The target, a TfoX N-terminal domain-containing protein from Hyphomicrobiales: MTARKPTSAAPEAETRLYAAAVAATEGCELKGATMPYTSINGNMYSFLDKNGVVAIRLGEAERVELGQIGGEPYVHESGAAMKEYMSLPSSILADGKSAAGWLTRSLAFAATLKPKATARSKKA

The starting binder, a nanobody: EVQLVESGGGLVQAGESLRLSCAASGSISRIYAMGWYRQPPGKQREGVAAITGDGYTHYAESVKGRFAISKANAKNTVYLQMNSLRPEDTAVYYCKVISRNDDYWGQGTQVTVSS

This is the structural model for those sequences.
């Protein structure tokens, strides 16, 4: 058994799958070092936790839909529910096209949230 | 140099329609998403609708069923069809373009809905 490298908080397989899903999703940019995530307008909308769970922020209709196929409300380790976040089932994460489809839905939802604290971009 | 040209704003009566356009010109890298935002009088800017590069749309709850976002990729243009307008839709409407290299905000166009 090889010693685990000290550089990653999440399992390598889920890290590769999440990174691949983000790369396959137009308009999504992978951010973060130890906890990979995506954001738009200063609003985070997906991330990979230490246990290899991808959490994804969605509108209400999309949360219901994901729940019907195995998604669950995401709960932080402290027990706090994270508003609008669902776990992405591992079967969906493993299917890159399906994962990209859900990330697209998440991006569109997050783009309708109030822009946060980033300086106003270029005026054009 | 990138330019966003918003048009279609104005004064209308409740129940009427308006169509906003936002045309992006200049050297814009690949467009990832486009959206409409609004700032009502005395309030913070809020999201209205967004469309991704592959055409998926999402709407704020307050405008679902009344507003429709669309795009014309060949023209780098995003539209907002606003039907059944209400006085609470009164705001300055801004387009935003998210591209590979940069994000851009338009200058805004006023929409005023009288009762």
């Amino acid at each position: 058994m090889t010693a685990r490298k000290p550089t990653s908080a999440a399992p390598e397989a889920e890290t590769r799958l999440y990174a691949a899903a983000v790369a396959a999703t137009e308009g999504c940019e992978l951010k973060g070092a130890t906890m990979p995530y995506t954001s738009i307008n200063g609003n985070m909308y997906s991330f990979l936790d230490k246990n290899g769970v991808v959490a994804i922020r969605l509108g209400e209709a999309e949360r219901v839909e994901l729940g019907q196929i195995g998604g669950e409300p995401y709960v932080h380790e402290s027990g706090a529910a994270m508003k609008e976040y669902m776990s992405l089932p591992s079967s969906i994460l493993a299917d890159g096209k399906s994962a990209a489809g859900w990330l697209t839905r998440s991006l569109a939802f997050a783009a309708t949230l109030k822009p946060k604290a980033t300086a106003r971009s270029k005026k054009a | 140099e990138v330019q966003l040209v918003e048009s279609g704003g104005g004064l209308v009566q409740a129940g009427e329609s308006l169509r906003l356009s936002c045309a992006a010109s200049g050297s814009i890298s690949r467009i990832y998403a486009m959206g409409w935002y609004r700032q009502p009088p005395g309030k913070q800017r809020e999201g209205v609708a967004a469309i991704t590069g592959d055409g998926y749309t999402h709407y704020a709850e307050s405008v679902k069923g009344r507003f429709a976002i669309s795009k014309a990729n060949a023209k780098n243009t995003v539209y907002l069809q606003m039907n059944s307008l209400r006085p609470e839709d009164t705001a300055v409407y801004y387009c935003k373009v998210i591209s590979r290299n940069d994000d851009y905000w338009g200058q805004g166009t006023q929409v005023t809905v009288s009762s």

The site spans the target's helical stretch from Thr104 to Thr112, a patch around Ile40 and Asn41, a loop at Glu26 and Gly27, and the tail ending at Ala124. The binder's CDR2 faces the helix, CDR1 faces the loop, and CDR3 and nearby framework residues meet the patch and tail. Numbering is sequential along each chain and follows no antibody scheme.

All structures and binding changes here are computed predictions, not measurements. Each variant is compared with the reference, the best design so far.

Does changing the binder's Ala50 to Tyr, Tyr56 to Glu and Lys96 to His weaken or strengthen binding? It weakens predicted binding. In the reference, Ala50 grazes the target helix, Tyr56 hydrogen-bonds to target Glu62, and Lys96 bonds to target Asn41. The variant cannot be placed reliably, so its contacts are unknown. Glu56 might repel Glu62, but no single change can be blamed.

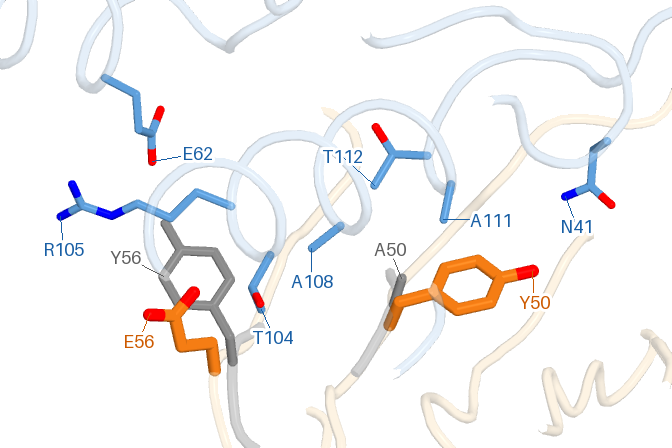
Tyr56 to Glu and Ala50 to Tyr near target Glu62, Arg105 and Ala108, with old side chains gray, new ones orange and target residues blue. Only one of the repeated predictions is pictured each time, with dashes for its possible hydrogen bonds; the text follows the consensus of the predictions, so the two can differ.

If we changed Arg100 to Ser, should we expect the binder to improve? No, expect a decline. This CDR3 arginine has no lasting contact with the target, and the serine variant's position is uncertain, so contacts do not explain the result.

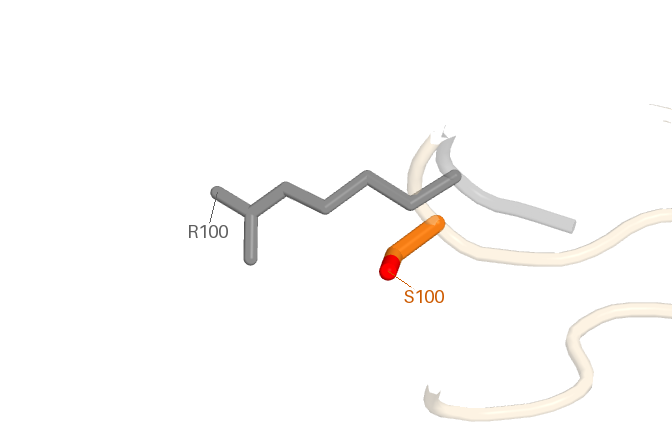
Arg100 to Ser, with no target residue close enough to draw.

Could His58 to Tyr give the binder a tighter hold? No, a looser hold is predicted. His58, in CDR2, rests against target Ala108, Phe109 and Thr112. The larger ring may fit this helical surface poorly, though there is no dependable structure to confirm it.

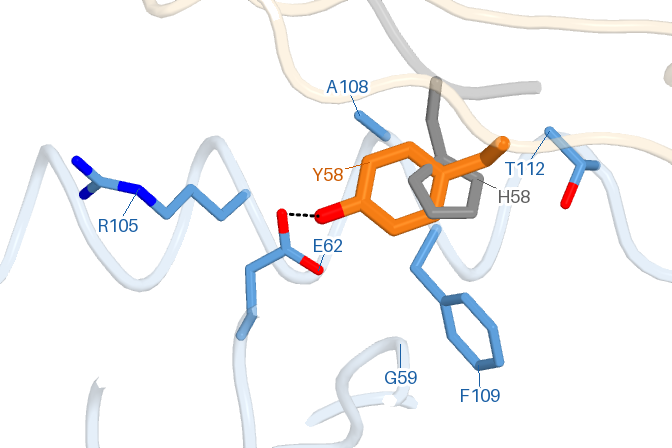
His58 to Tyr beside target Ala108, Phe109 and Thr112.

Does Tyr56 to Val weaken or strengthen binding? It is predicted to weaken it. Besides bonding to target Glu62, the tyrosine lies across Thr104, Arg105 and Ala108. The new arrangement is unresolved, but a short, branched valine cannot supply that bond and probably covers less of the helix.

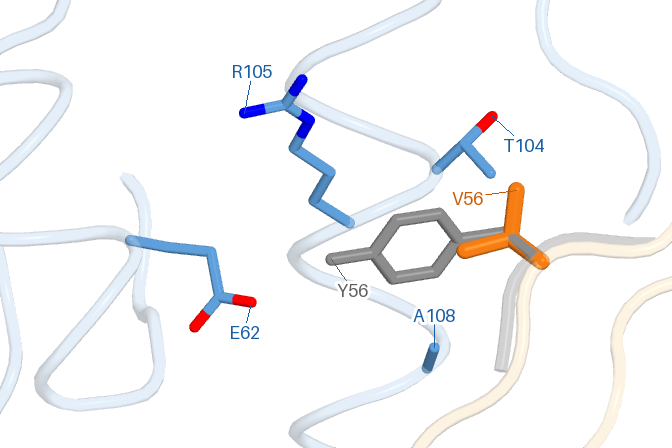
Tyr56 to Val, overlaid on the reference pose, near target Glu62, Thr104, Arg105 and Ala108.

Should we expect Thr52 to Asp to improve the binder? No, a decline is expected. Thr52, in CDR2, sits against target Thr104 and Leu107. Burying a charge beside leucine could be costly, although the variant yields no trustworthy contacts to check.

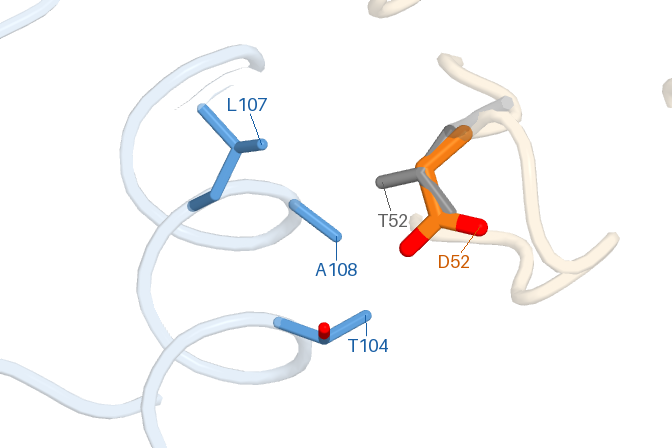
Thr52 to Asp, overlaid on the reference pose, near target Thr104 and Leu107.

Could Tyr32 to Phe, Thr52 to Pro and Tyr56 to His together tighten the hold? No, the modelled hold is looser, with no clear placement. Tyr32, in CDR1, normally meets target Glu26 and Gly27, while the other two meet the helix. Proline restricts the backbone and histidine has less reach than tyrosine, but the three effects cannot be separated.

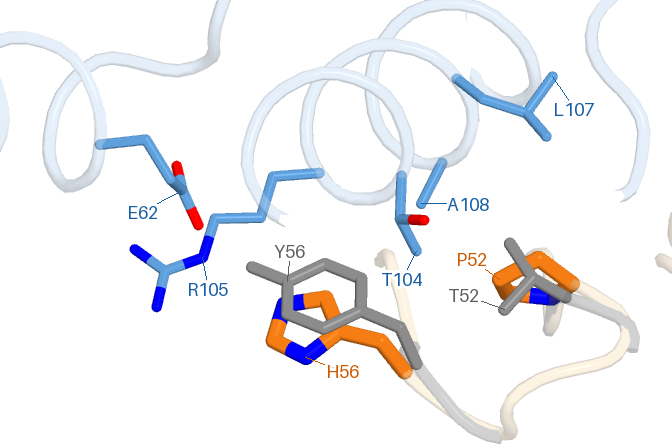
Tyr56 to His and Thr52 to Pro, overlaid on the reference pose, near target Glu62, Thr104 and Leu107.

Does Tyr56 to Phe weaken or strengthen binding? Predicted binding weakens. Phenylalanine keeps the ring but lacks the hydroxyl that bonds to target Glu62. Although the new contacts are uncertain, this suggests that the polar tip matters and a ring alone is insufficient.

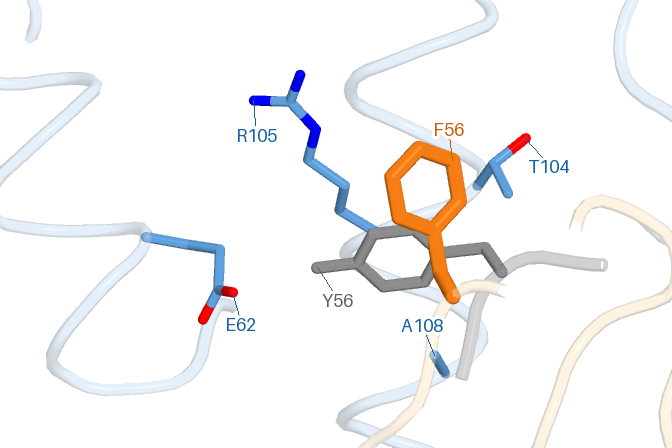
Tyr56 to Phe beside target Glu62 and Arg105.

If we introduced Tyr32 to Phe alone, should the binder improve? No, expect it to do worse. Tyr32 leans on target Glu26 and Gly27 without a hydrogen bond to either. Its hydroxyl may suit these polar surroundings, but with no settled structure for the variant, that is a guess.

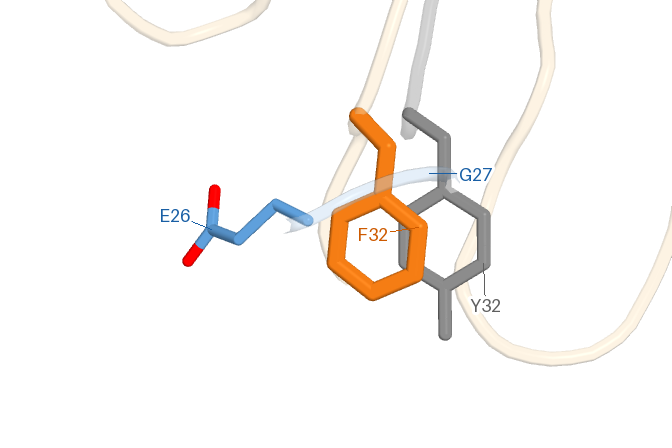
Tyr32 to Phe beside target Glu26 and Gly27.

Could Tyr32 to Leu give a firmer grip? No, the predicted grip loosens, and the binder's position is unclear. Like phenylalanine, leucine offers only hydrocarbon, which plausibly makes it a poor partner for the target's acidic loop.

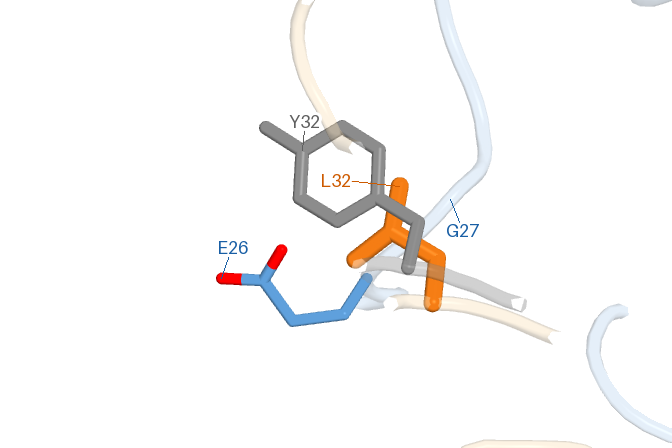
Tyr32 to Leu beside target Glu26 and Gly27.

Does combining Tyr32 to Phe, Asp102 to Phe and Asp103 to Glu weaken or strengthen binding? It weakens computed binding, leaving no reliable complex. In the reference, Asp102 forms a salt bridge with target Lys122, and Asp103 touches target Ser121. Phe102 cannot keep that bridge, but Tyr32 to Phe already loses alone, so the CDR3 changes are hard to judge.

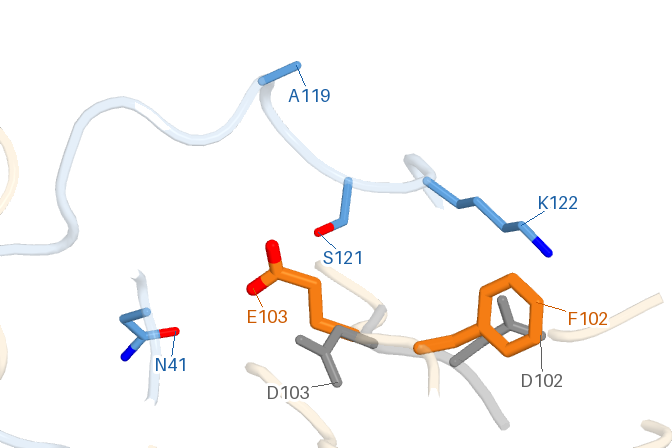
Asp103 to Glu and Asp102 to Phe, overlaid on the reference pose, near target Ser121 and Lys122.

Would we expect Thr52 to Ile to improve the binder? No, expect a decline. Isoleucine might seem a natural partner for target Leu107, yet no convincing fit emerges. Since aspartate also loses, threonine's small size and mild polarity may be what suits this spot.

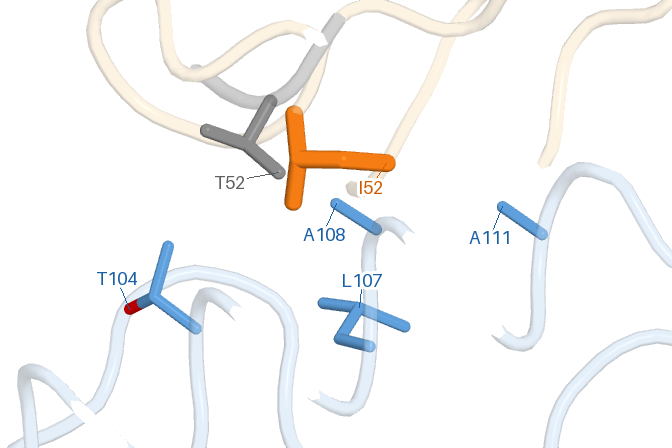
Thr52 to Ile beside target Thr104, Leu107 and Ala108.

Could Asp54 to Asn, Thr57 to Gly and Asp103 to Trp tighten the hold? No, it is predicted to slacken. Asp54 and Thr57 only brush target Thr104 and Ala108, respectively, while Asp103 meets Ser121. Glycine may loosen CDR2, or tryptophan may crowd the tail, but the variant's geometry is too uncertain to tell.

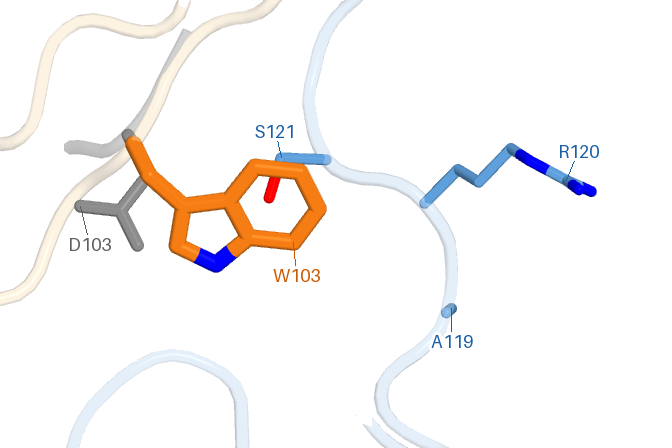
Asp103 to Trp, overlaid on the reference pose, near target Ala119, Arg120 and Ser121.

Do Tyr32 to Gln, His58 to Phe and Asp103 to Ser weaken or strengthen binding? Together they weaken it in the prediction. They alter the binder's partners for the target loop, helix and tail at once, and without a credible placement the cause stays open.

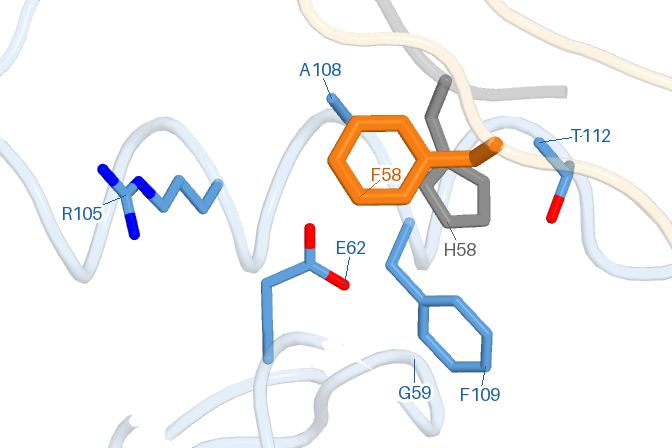
His58 to Phe beside target Ala108, Phe109 and Thr112.

If we changed His58 to Met, should we expect improvement? No, a decline is predicted, and the starting design remains the reference. Methionine's contacts are undetermined, but its flexible chain may be a poor substitute for a compact, polar ring against target Phe109 and Thr112.

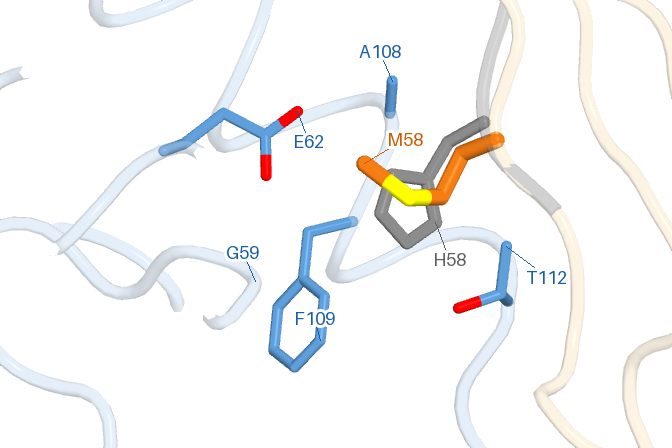
His58 to Met beside target Ala108, Phe109 and Thr112.

Could Tyr104 to Gln give the binder a tighter hold? Yes, a much tighter hold is predicted, and this variant becomes the reference. Tyr104, in CDR3, lies against target Lys122 and Ala124, whereas glutamine keeps no steady contact. Binder Ala50 gains packing with target Ala108, and Ile98 with Ala111. Meanwhile binder Leu4 leaves Ala124, Tyr32 leaves Gly27, and Asp102 loses its salt bridge. The binder may be trading tail contact for helix contact, though that hardly explains so large a gain.

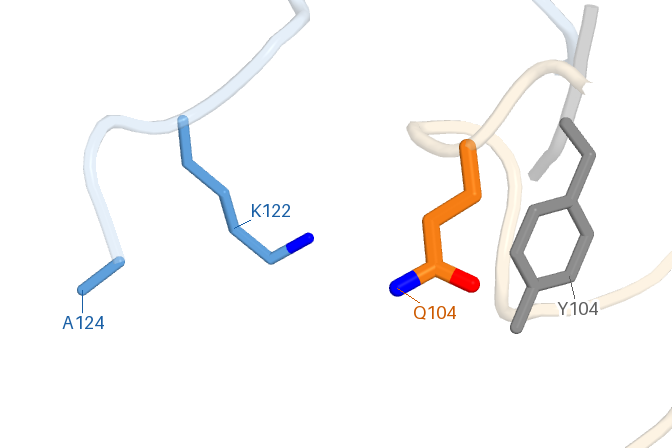
Tyr104 to Gln beside target Lys122 and Ala124.

Does Ile98 to Phe weaken or strengthen binding? It greatly strengthens predicted binding, and Phe98 joins Gln104 in the reference. This CDR3 isoleucine touches target Ile40, Leu107 and Ala111, while phenylalanine settles against Ile40 and Asn41. Binder Tyr32 now also reaches target Gly27 and Leu107, and binder Glu46 meets Lys114, although Ala50 loses its packing with Ala108. The broad ring probably covers the Ile40 patch better and helps seat its neighbours.

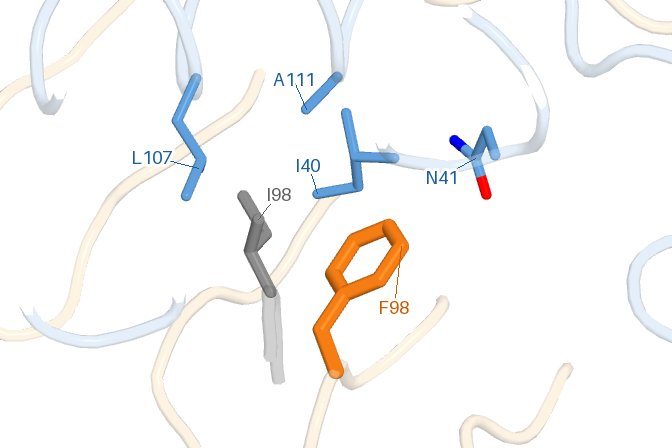
Ile98 to Phe among target Ile40, Asn41, Leu107 and Ala111.

If we introduced Tyr32 to Ala, Phe98 to Met and Asp103 to Leu, should the binder improve? No, expect a steep decline. Ala32 gives up the target loop and Leu107, merely skimming Thr104. Met98 contacts target Ala108 and Ala111 instead of Ile40 and Asn41, and position 103 has no stable contact before or after. The binder shifts, gaining a salt bridge from Asp54 to target Arg105, but framework Tyr37 loses its hydrogen bonds to Asn41 and the Ala111 backbone. Those losses likely outweigh the gains, though no one change is isolated.

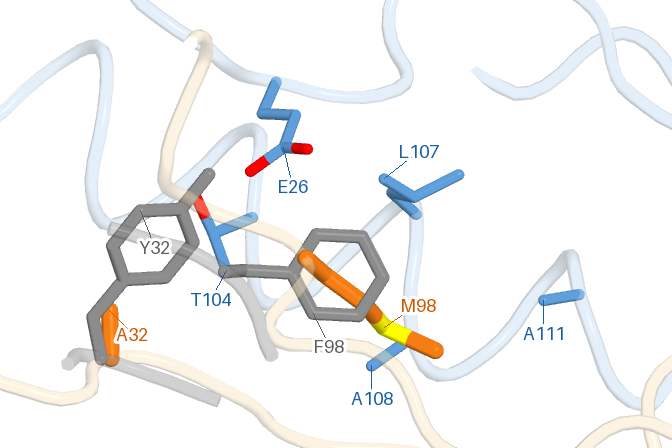
Phe98 to Met and Tyr32 to Ala, with the old binder overlaid on the new pose, near target Glu26, Thr104, Ala108 and Ala111.

Could His58 to Tyr tighten the hold now that Phe98 and Gln104 are present? No, the predicted hold is far looser. Tyrosine keeps target Ala108 and Phe109, drops Thr112, and adds Arg105 and a hydrogen bond to Glu62. But the binder moves, taking Tyr32 off target Gly27 and Leu107, and Tyr37 off Pro115. Richer local contacts apparently come at the expense of the wider fit.

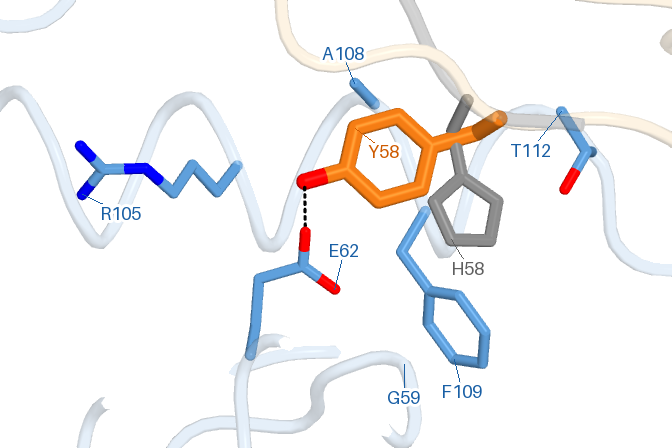
His58 to Tyr beside target Glu62, Arg105, Ala108 and Phe109.

Does combining Tyr32 to Arg, Arg100 to Ser and Gln104 to Tyr weaken or strengthen binding? It strengthens predicted binding, and all three changes are kept. Where Tyr32 only packed, Arg32 forms a salt bridge with target Glu29 and hydrogen bonds to Tyr45 and the backbones of Gly27 and Ser39. Ser100, replacing an unengaged arginine, bonds to target Glu29 and makes a backbone hydrogen bond with Arg120. Tyr104 returns to Lys122 and Ala124. Binder Tyr37 adds a bond to the backbone of target Leu113, while binder Arg30 loses its salt bridge to Glu26. The new polar network plausibly helps, but the credit belongs to the set. Ser100 loses in the starting design and removing Tyr104 wins there, so context seems to matter.

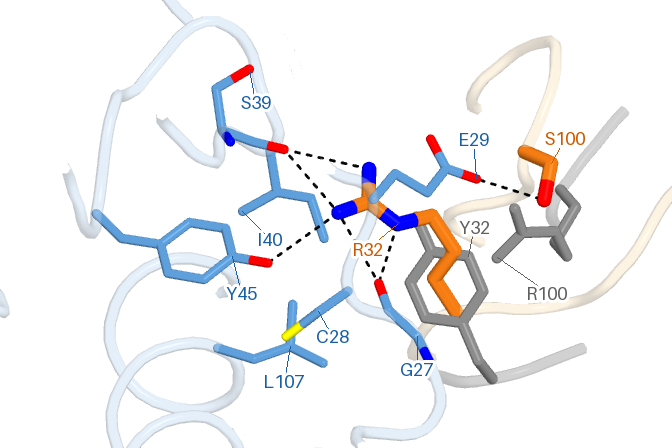
Tyr32 to Arg and Arg100 to Ser near target Gly27, Glu29, Ser39 and Tyr45.

This last variant is the best overall, predicted to bind far better than the start, from which it differs by Arg32, Phe98 and Ser100: EVQLVESGGGLVQAGESLRLSCAASGSISRIRAMGWYRQPPGKQREGVAAITGDGYTHYAESVKGRFAISKANAKNTVYLQMNSLRPEDTAVYYCKVFSSNDDYWGQGTQVTVSS

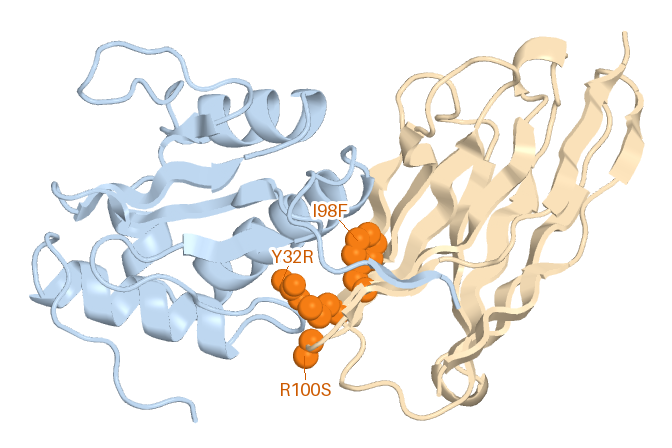
The final complex, with the target pale blue, the binder pale orange and side chains that differ from the start as orange spheres.

Against this target, the predictions favor an aromatic ring at binder position 98, over target Ile40 and Asn41. With that present, they favor a long, positive side chain at 32 and a small hydrogen-bonding one at 100, both reaching target Glu29, in combination with Tyr104. Along the helix, they favor keeping the binder's small Thr52, compact His58 and Tyr56 with its hydroxyl toward Glu62. Binder Tyr37 and Lys96 bond to target Asn41, while Asp102 pairs with Lys122 and the backbones of Asp103 and Trp105 hold the tail.

The predictions disfavor purely hydrophobic side chains at 32, negative charge or extra bulk at 52, loss of the hydroxyl at 56, and tyrosine or methionine at 58. They also caution against local gains that pull binder positions 32 and 37 away from their partners.